The target is a DUF2190 family protein from Phascolarctobacterium succinatutens, or possibly one domain of it.

Target sequence: MAKENAIFRRNGDKMDYKCTAAVAPGDIIKLAGGLVGVAETGGLKDDIIALTMRGVFEVESTGAIAQGAAVYLTADGKVTATKGTNTFIGICWAAAGSSDTRALVAINVGVAPAAAG

The starting design is a 71-residue helical minibinder: SSRAEELARRILPRLPPNYAITFVKYFGHLMRKLAGDGEKRRELERVLEAFAASDDIAAQSRELVRFVNAQ

Co-folded model of the target and the binder:
Amino acid sequence: MAKENAIFRRNGDKMDYKCTAAVAPGDIIKLAGGLVGVAETGGLKDDIIALTMRGVFEVESTGAIAQGAAVYLTADGKVTATKGTNTFIGICWAAAGSSDTRALVAINVGVAPAAAG
Amino acid sequence: SSRAEELARRILPRLPPNYAITFVKYFGHLMRKLAGDGEKRRELERVLEAFAASDDIAAQSRELVRFVNAQ
């Protein structure tokens, strides 16, 4: 019997996640390995919930963000074009002006810009 | 039925499914955890009163999550 090295199982749109604290629906969860997931429902600590792993999300934002720019998540849950110590989460789907308070982010796509680039 | 239960009955029908499922988890957990703690039960009532009075379901769900995590 031949076995493929890589066997298809699923599209990877959702991941089961064991909560480490209570989370609300729509929370952006940082995962080991540098990805994020968006909570489909909330949960209590130790609950298994679904994270949405792909898609364009509307998120509270700060500052202008150009279309296609790297997007980072701040400690208070906003998205920004400013790397600083913020976590890379994807790319900006449509330009957000400096006066806009929400932006569209495609999660888990693109790569964080290299330092000293 | 308690005041918290009355508030929950007013809140729950307004919630989209993903928020409703989440709310039931939080409410059940808090009612059990805060049983016998009158001061914390009054704090829960205040949080639920604010929830019931607001039309911003996402913001109030985040407030409720903060309350859960503080207990």

The site centres on two target loops, Ala21 to Pro25 and Glu40 to Leu44, with the acidic Asp27, Asp47 and Glu60 on nearby strands. Every structure and binding effect here is predicted by computation, not measured.

Each round alters the parent sequence, meaning the best design so far. Residues belong to the binder unless marked as the target's.

## Round 1

Q: In helix 2, Asn18 hydrogen-bonds to the target's Glu40 backbone and contacts its Thr41. In helix 4, Asn69 hydrogen-bonds to the target's Ala22 backbone. Does p.Asn18Leu/p.Asn69Trp gain or lose predicted affinity?

A: It loses a great deal, and no reliable bound arrangement emerges. Trading two small polar side chains for hydrophobic ones may be costly, but their effects cannot be separated.

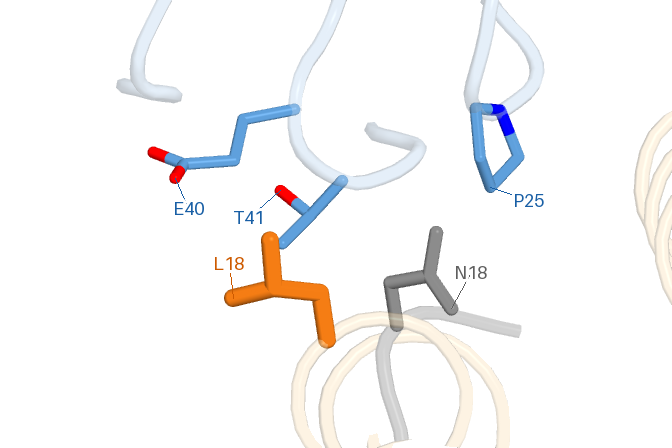
The p.Asn18Leu change near target Pro25, Glu40 and Thr41, with the old side chain gray, the new one orange and target residues blue. Dashes in these pictures mark polar contacts in a single prediction; the text goes by what most predictions agree on, which may be fewer bonds.

## Round 2

Q: Asn18 bonds to the target's Glu40 backbone. With p.Asn18His, is modelled binding increased, decreased or unchanged?

A: About unchanged, so the parent sequence stays. Histidine only grazes target Pro25, Glu40 and Thr41, suggesting that this hydrogen bond is dispensable.

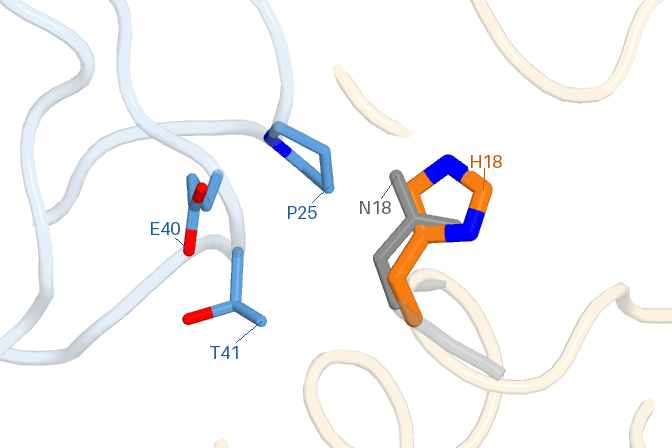
The p.Asn18His change beside target Pro25, Glu40 and Thr41.

## Round 3

Q: In helix 4, Ser61 brushes target Ala24 and Val68 rests on target Ala22. Is the predicted effect of p.Ser61Met/p.Val68Leu on affinity positive, negative or null?

A: Positive, and both changes are carried forward. Met61 lightly touches target Ala24 and Pro25, while Leu68 keeps target Ala22 and reaches target Leu44. Longer hydrophobic side chains probably cover this nonpolar patch better, though neither can be credited alone.

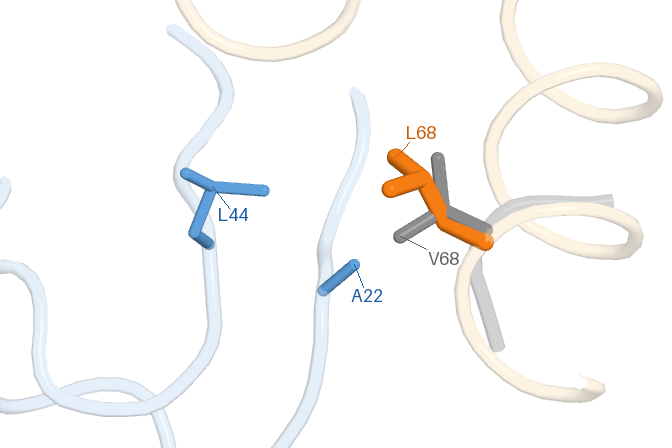
The p.Val68Leu change with target Ala22 and Leu44.

## Round 4

Q: Arg62, in helix 4, just grazes target Ala24. Does p.Arg62Gly improve predicted binding?

A: No, it makes it worse. Gly62 has no lasting target contact. Glycine may loosen the helix, and it removes a positive charge near an acidic surface.

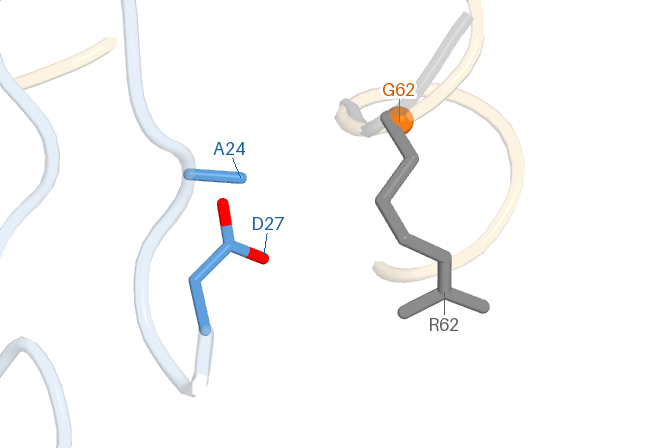
The p.Arg62Gly change near target Ala24 and Asp27.

## Round 5

Q: Val65, in helix 4, lies against target Ala22, Val23 and Ala24. Should I expect p.Val65Asn to leave binding intact or alter it?

A: Expect it roughly intact; valine stays. Asn65 contacts target Ala24 and hydrogen-bonds to the target's Ala22 backbone. Tyr26 gains a bond to the target's Ala24 backbone, while Leu68 leaves target Leu44. The polar gains may offset the lost packing.

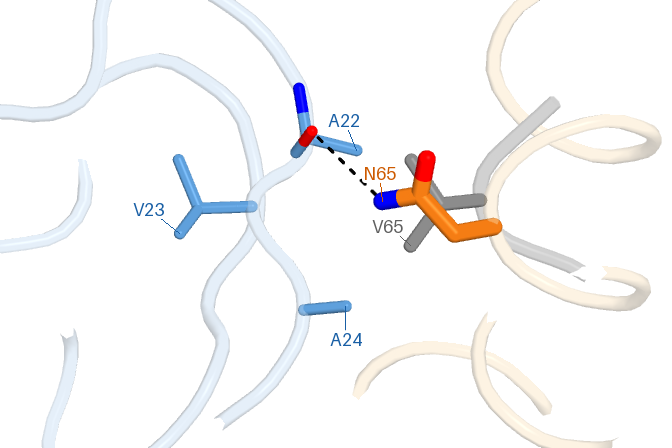
The p.Val65Asn change against target Ala22, Val23 and Ala24.

## Round 6

Q: Arg62 makes only glancing contact with target Ala24. Tell me whether p.Arg62Lys gains or loses modelled affinity.

A: Neither, so arginine stays. Lys62 brushes target Asp27. Unlike glycine, lysine remains long and positive, which may be what this position needs.

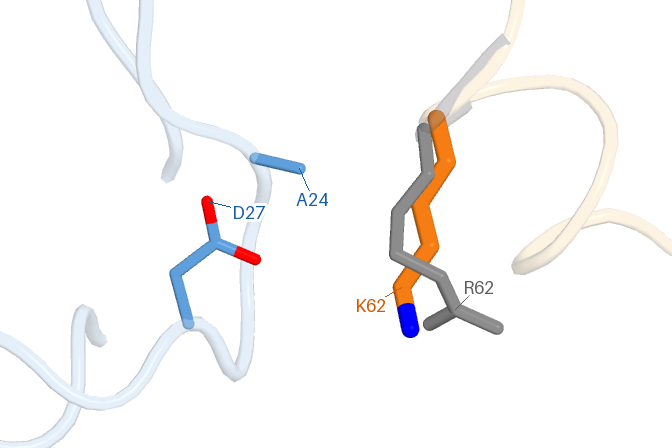
The p.Arg62Lys change near target Ala24 and Asp27.

## Round 7

Q: Val47, in helix 3, has no regular contact with the target. Does p.Val47Ile increase predicted binding, decrease it or leave it unchanged?

A: It increases it, and Ile47 joins the parent sequence. Isoleucine makes no steady target contact either, so the interface offers no explanation. Its extra carbon might improve the binder's internal packing.

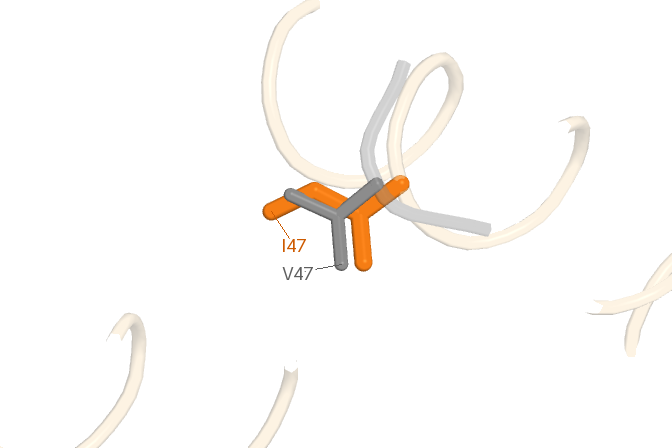
The p.Val47Ile change, with no target residue close enough to draw.

## Round 8

Q: His29, in helix 2, leans on target Leu44. Is the computed effect of p.His29Ala on affinity positive, negative or null?

A: Strongly negative. Ala29 still touches target Leu44, and Lys25 gains contact with it, but Tyr26 and Leu68 lose theirs. Tyr26 adds a bond to the target's Ala24 backbone. The histidine ring may help organize the packing around that leucine.

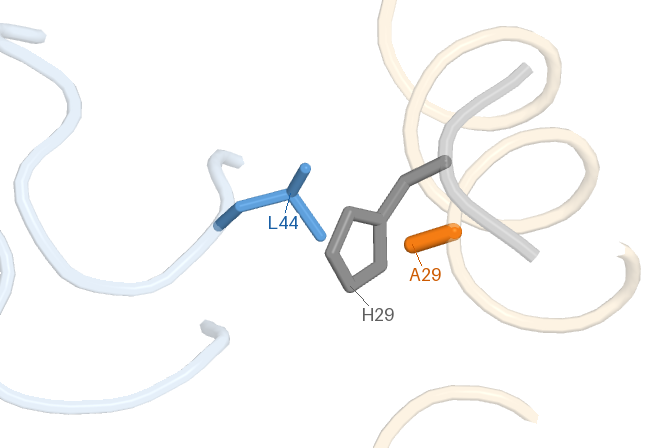
The p.His29Ala change beside target Leu44.

## Round 9

Q: Asn18 and Asn69 still bond to the backbone of target Glu40 and Ala22, respectively. Does p.Asn18Leu/p.Asn69Trp improve modelled binding in the current parent sequence?

A: No, it is again far worse. This time Leu18 sits against target Glu40 and Thr41 without a hydrogen bond, and Trp69 bonds to the target's Ala22 backbone but loses the close packing there. Tryptophan may be too bulky, although either change could be responsible.

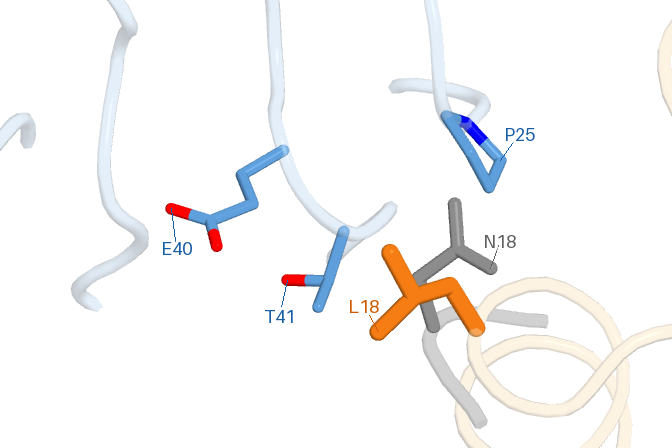
The p.Asn18Leu change beside target Pro25, Glu40 and Thr41.

## Round 10

Q: Arg62 now has no persistent target contact. Should I expect p.Arg62Leu to preserve binding or alter it?

A: Expect a large turn for the worse, with no dependable placement on the target. Lysine is tolerated here while glycine and leucine are not, which suggests that positive charge matters even without direct contact.

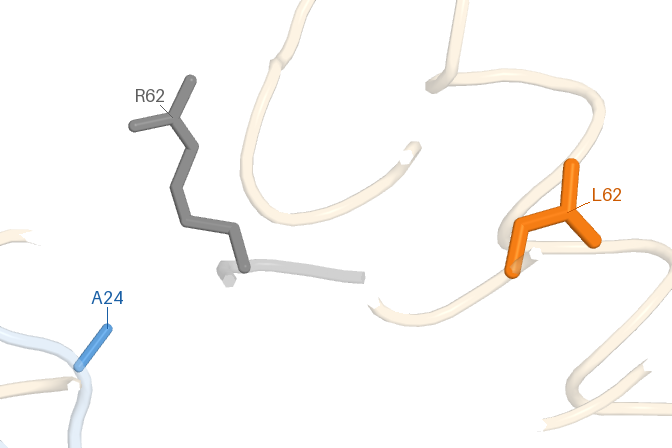
The p.Arg62Leu change near target Ala24, with the variant overlaid on the parent sequence's pose.

## Round 11

Q: Asn18 bonds to the target's Glu40 backbone, and His29 contacts target Leu44. Does p.Asn18His/p.His29Asp gain or lose predicted affinity?

A: It loses affinity. His18 gives up the bond and rests on target Pro25. Asp29 still meets target Leu44, where Lys25 gains contact and Tyr26 loses it. Since His18 alone is neutral in an earlier parent sequence, suspicion falls on aspartate, which lacks the ring and brings negative charge to an acidic site.

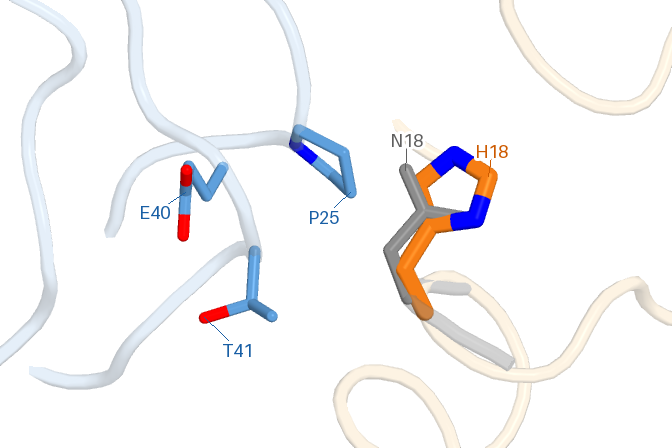
The p.Asn18His change with target Pro25, Glu40 and Thr41.

## Round 12

Q: His29 sits against target Leu44, while Ala70, in helix 4, has no steady target contact. How would you classify modelled binding with p.His29Ala/p.Ala70Gln: increased, decreased or unchanged?

A: Greatly decreased. Ala29 still reaches target Leu44, and Gln70 forms no lasting contact. The result resembles that of p.His29Ala alone, so the missing histidine probably accounts for it.

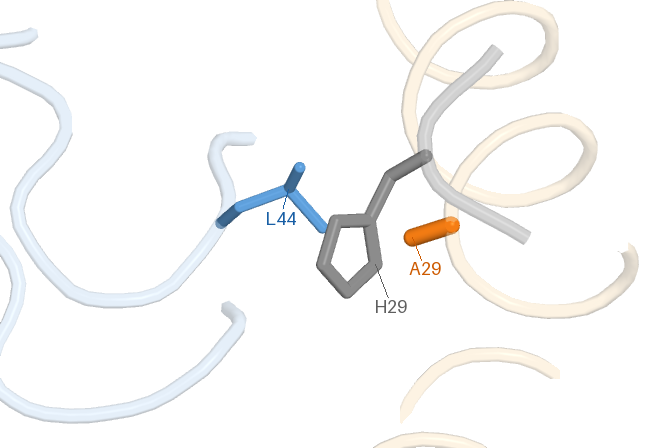
The p.His29Ala change next to target Leu44.

## Round 13

Q: Tyr19, in helix 2, lies against target Pro25. Is the predicted effect of p.Tyr19Leu on affinity positive, negative or null?

A: Negative. Leu19 keeps that contact. Lys25 picks up target Leu44 and Val65 picks up target Val23, while Tyr26 loses target Leu44. Simply touching the proline seems insufficient; tyrosine's shape or hydroxyl may matter.

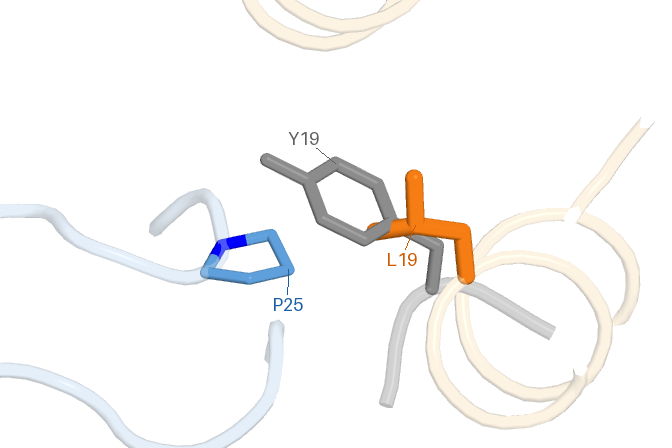
The p.Tyr19Leu change against target Pro25.

## Round 14

Q: Tyr19 contacts target Pro25. Does p.Tyr19Phe improve computed binding?

A: No, it makes it much worse, and the binder finds no convincing position on the target. Phenylalanine differs only by the missing hydroxyl, which leucine also lacks. That group may therefore matter, although no hydrogen bond to the target explains why.

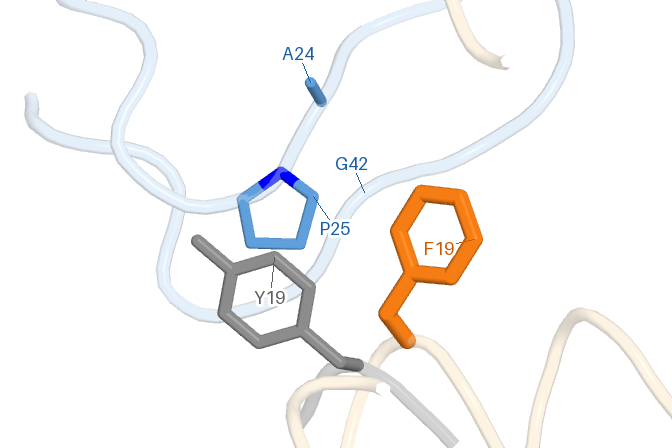
The p.Tyr19Phe change near target Ala24, Pro25 and Gly42, with the variant overlaid on the parent sequence's pose.

## Round 15

Q: Asn69 nestles against target Ala22 and hydrogen-bonds to its backbone. Should I expect p.Asn69Gln to leave binding intact or alter it?

A: Expect it to weaken. Gln69 loses the bond and only skims target Ala21 and Ala22. One extra carbon probably spoils the amide's fit against the loop.

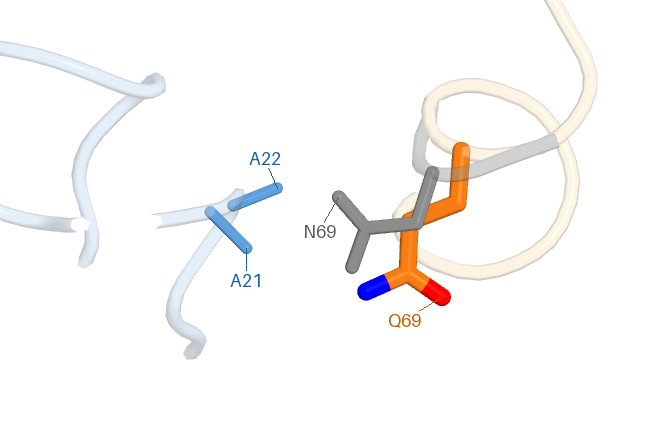
The p.Asn69Gln change beside target Ala21 and Ala22.

## Round 16

Q: Thr22, in helix 2, contacts target Pro25 and Gly42 and hydrogen-bonds to the glycine's backbone. Tell me whether p.Thr22Asn gains or loses predicted affinity.

A: Neither, and threonine stays. Asn22 loses target Pro25 but keeps the packing and bond at target Gly42, which may be the main job here. Lys25 gains target Leu44, and Val65 gains target Val23.

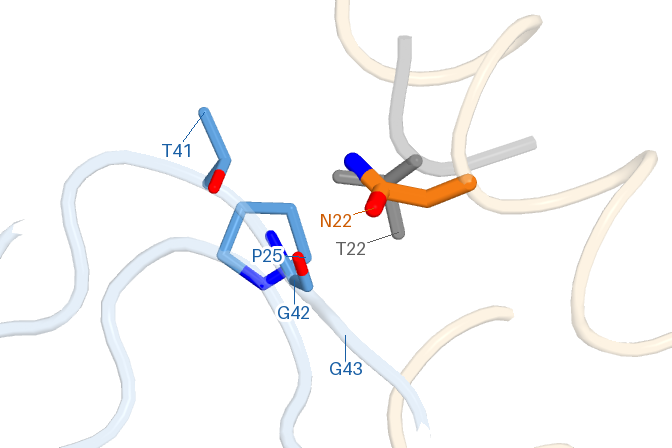
The p.Thr22Asn change with target Pro25, Thr41, Gly42 and Gly43.

## Round 17

Q: Tyr26, in helix 2, bonds to the target's Val23 backbone and contacts its Leu44. Asn69 bonds to the target's Ala22 backbone. With p.Tyr26Arg/p.Asn69His, is modelled binding increased, decreased or unchanged?

A: Sharply decreased, with no trustworthy model of the complex. Arginine may suit the hydrophobic patch poorly, and histidine may not reproduce asparagine's fit. Their shares of the loss are unknown.

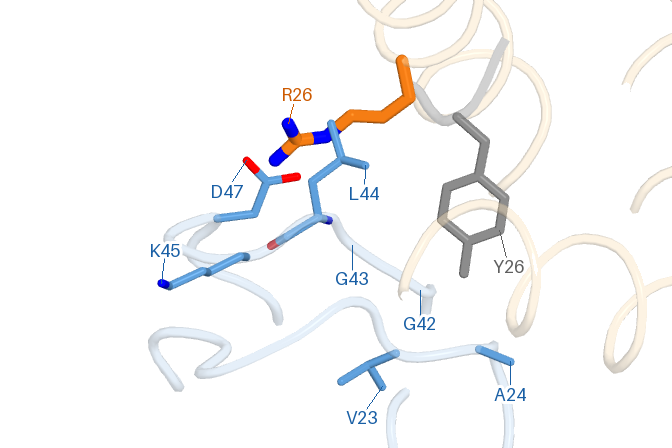
The p.Tyr26Arg change near target Val23, Ala24, Leu44 and Asp47, with the variant overlaid on the parent sequence's pose.

## Round 18

Q: Tyr26 bonds to the target's Val23 backbone and touches target Leu44. The binder's own Leu44, in helix 3, has no steady target contact. Is the predicted effect of p.Tyr26Leu/p.Leu44Phe on affinity positive, negative or null?

A: Positive, and both changes are kept. Leu26 gives up the bond but still contacts target Leu44, while Phe44 makes no regular target contact. Lys25 gains target Leu44, Val65 gains target Val23, and Leu68 loses target Ala22. Leucine may fit the patch better, or phenylalanine may firm up the binder's fold; neither is tested alone.

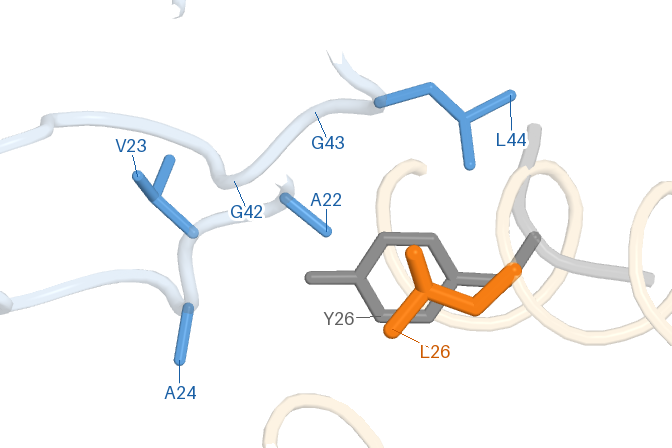
The p.Tyr26Leu change among target Ala22, Val23, Ala24, Gly42, Gly43 and Leu44.

## Round 19

Q: Met61 now rests on target Ala24. Does p.Met61Leu improve modelled binding?

A: No, it makes it worse. Leu61 contacts target Pro25 instead. Leu68 regains target Ala22, but both it and Leu26 lose target Leu44. The shorter, branched side chain may shift the binder enough to loosen that cluster.

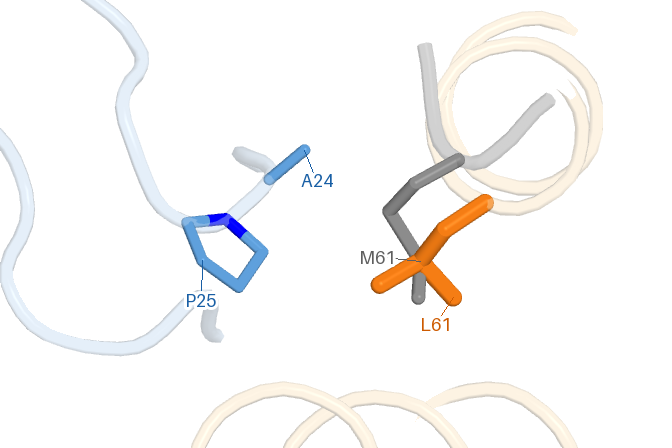
The p.Met61Leu change beside target Ala24 and Pro25.

## What the predictions favor

The best design comes from round 18 and carries p.Tyr26Leu/p.Leu44Phe/p.Val47Ile/p.Ser61Met/p.Val68Leu. Its predicted binding is far better than that of the starting design, and its interface is modelled with confidence.

Final sequence: SSRAEELARRILPRLPPNYAITFVKLFGHLMRKLAGDGEKRREFERILEAFAASDDIAAQMRELVRFLNAQ

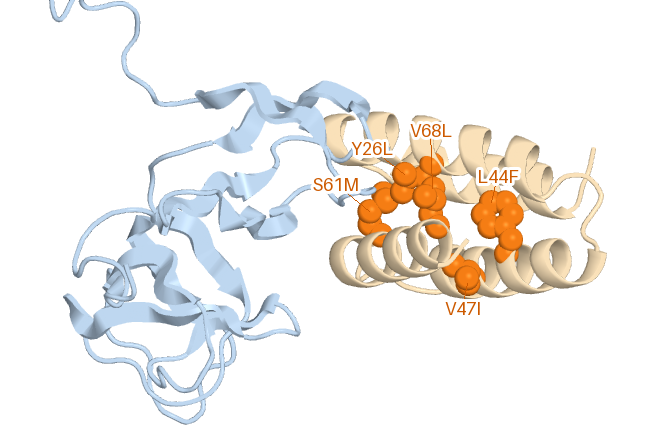
The final complex, with the target pale blue, the binder pale orange and side chains that differ from the start shown as orange spheres.

The predictions favor hydrophobic cover for the target's two loops. Leu26 and Leu68 join His29 and Lys25 around target Leu44, with Lys25 also forming a salt bridge to target Asp47. Met61 and Val65 cover the target's Ala22 to Ala24 stretch, and Tyr19 lies against target Pro25. Away from the interface, the larger hydrophobic Ile47 helps, and Phe44 may.

Small polar side chains suit the target's exposed backbone: Asn69 at target Ala22, threonine or asparagine at position 22 for target Gly42, and Asn18 at target Glu40. Histidine is tolerated at 18, as is asparagine at 65. Position 62 appears to need a positive side chain, either arginine or lysine.

The models argue against replacing Tyr19, even with phenylalanine, or putting alanine or probably aspartate at 29. They also disfavor leucine at 61, glycine or leucine at 62, and side chains larger than asparagine at 69.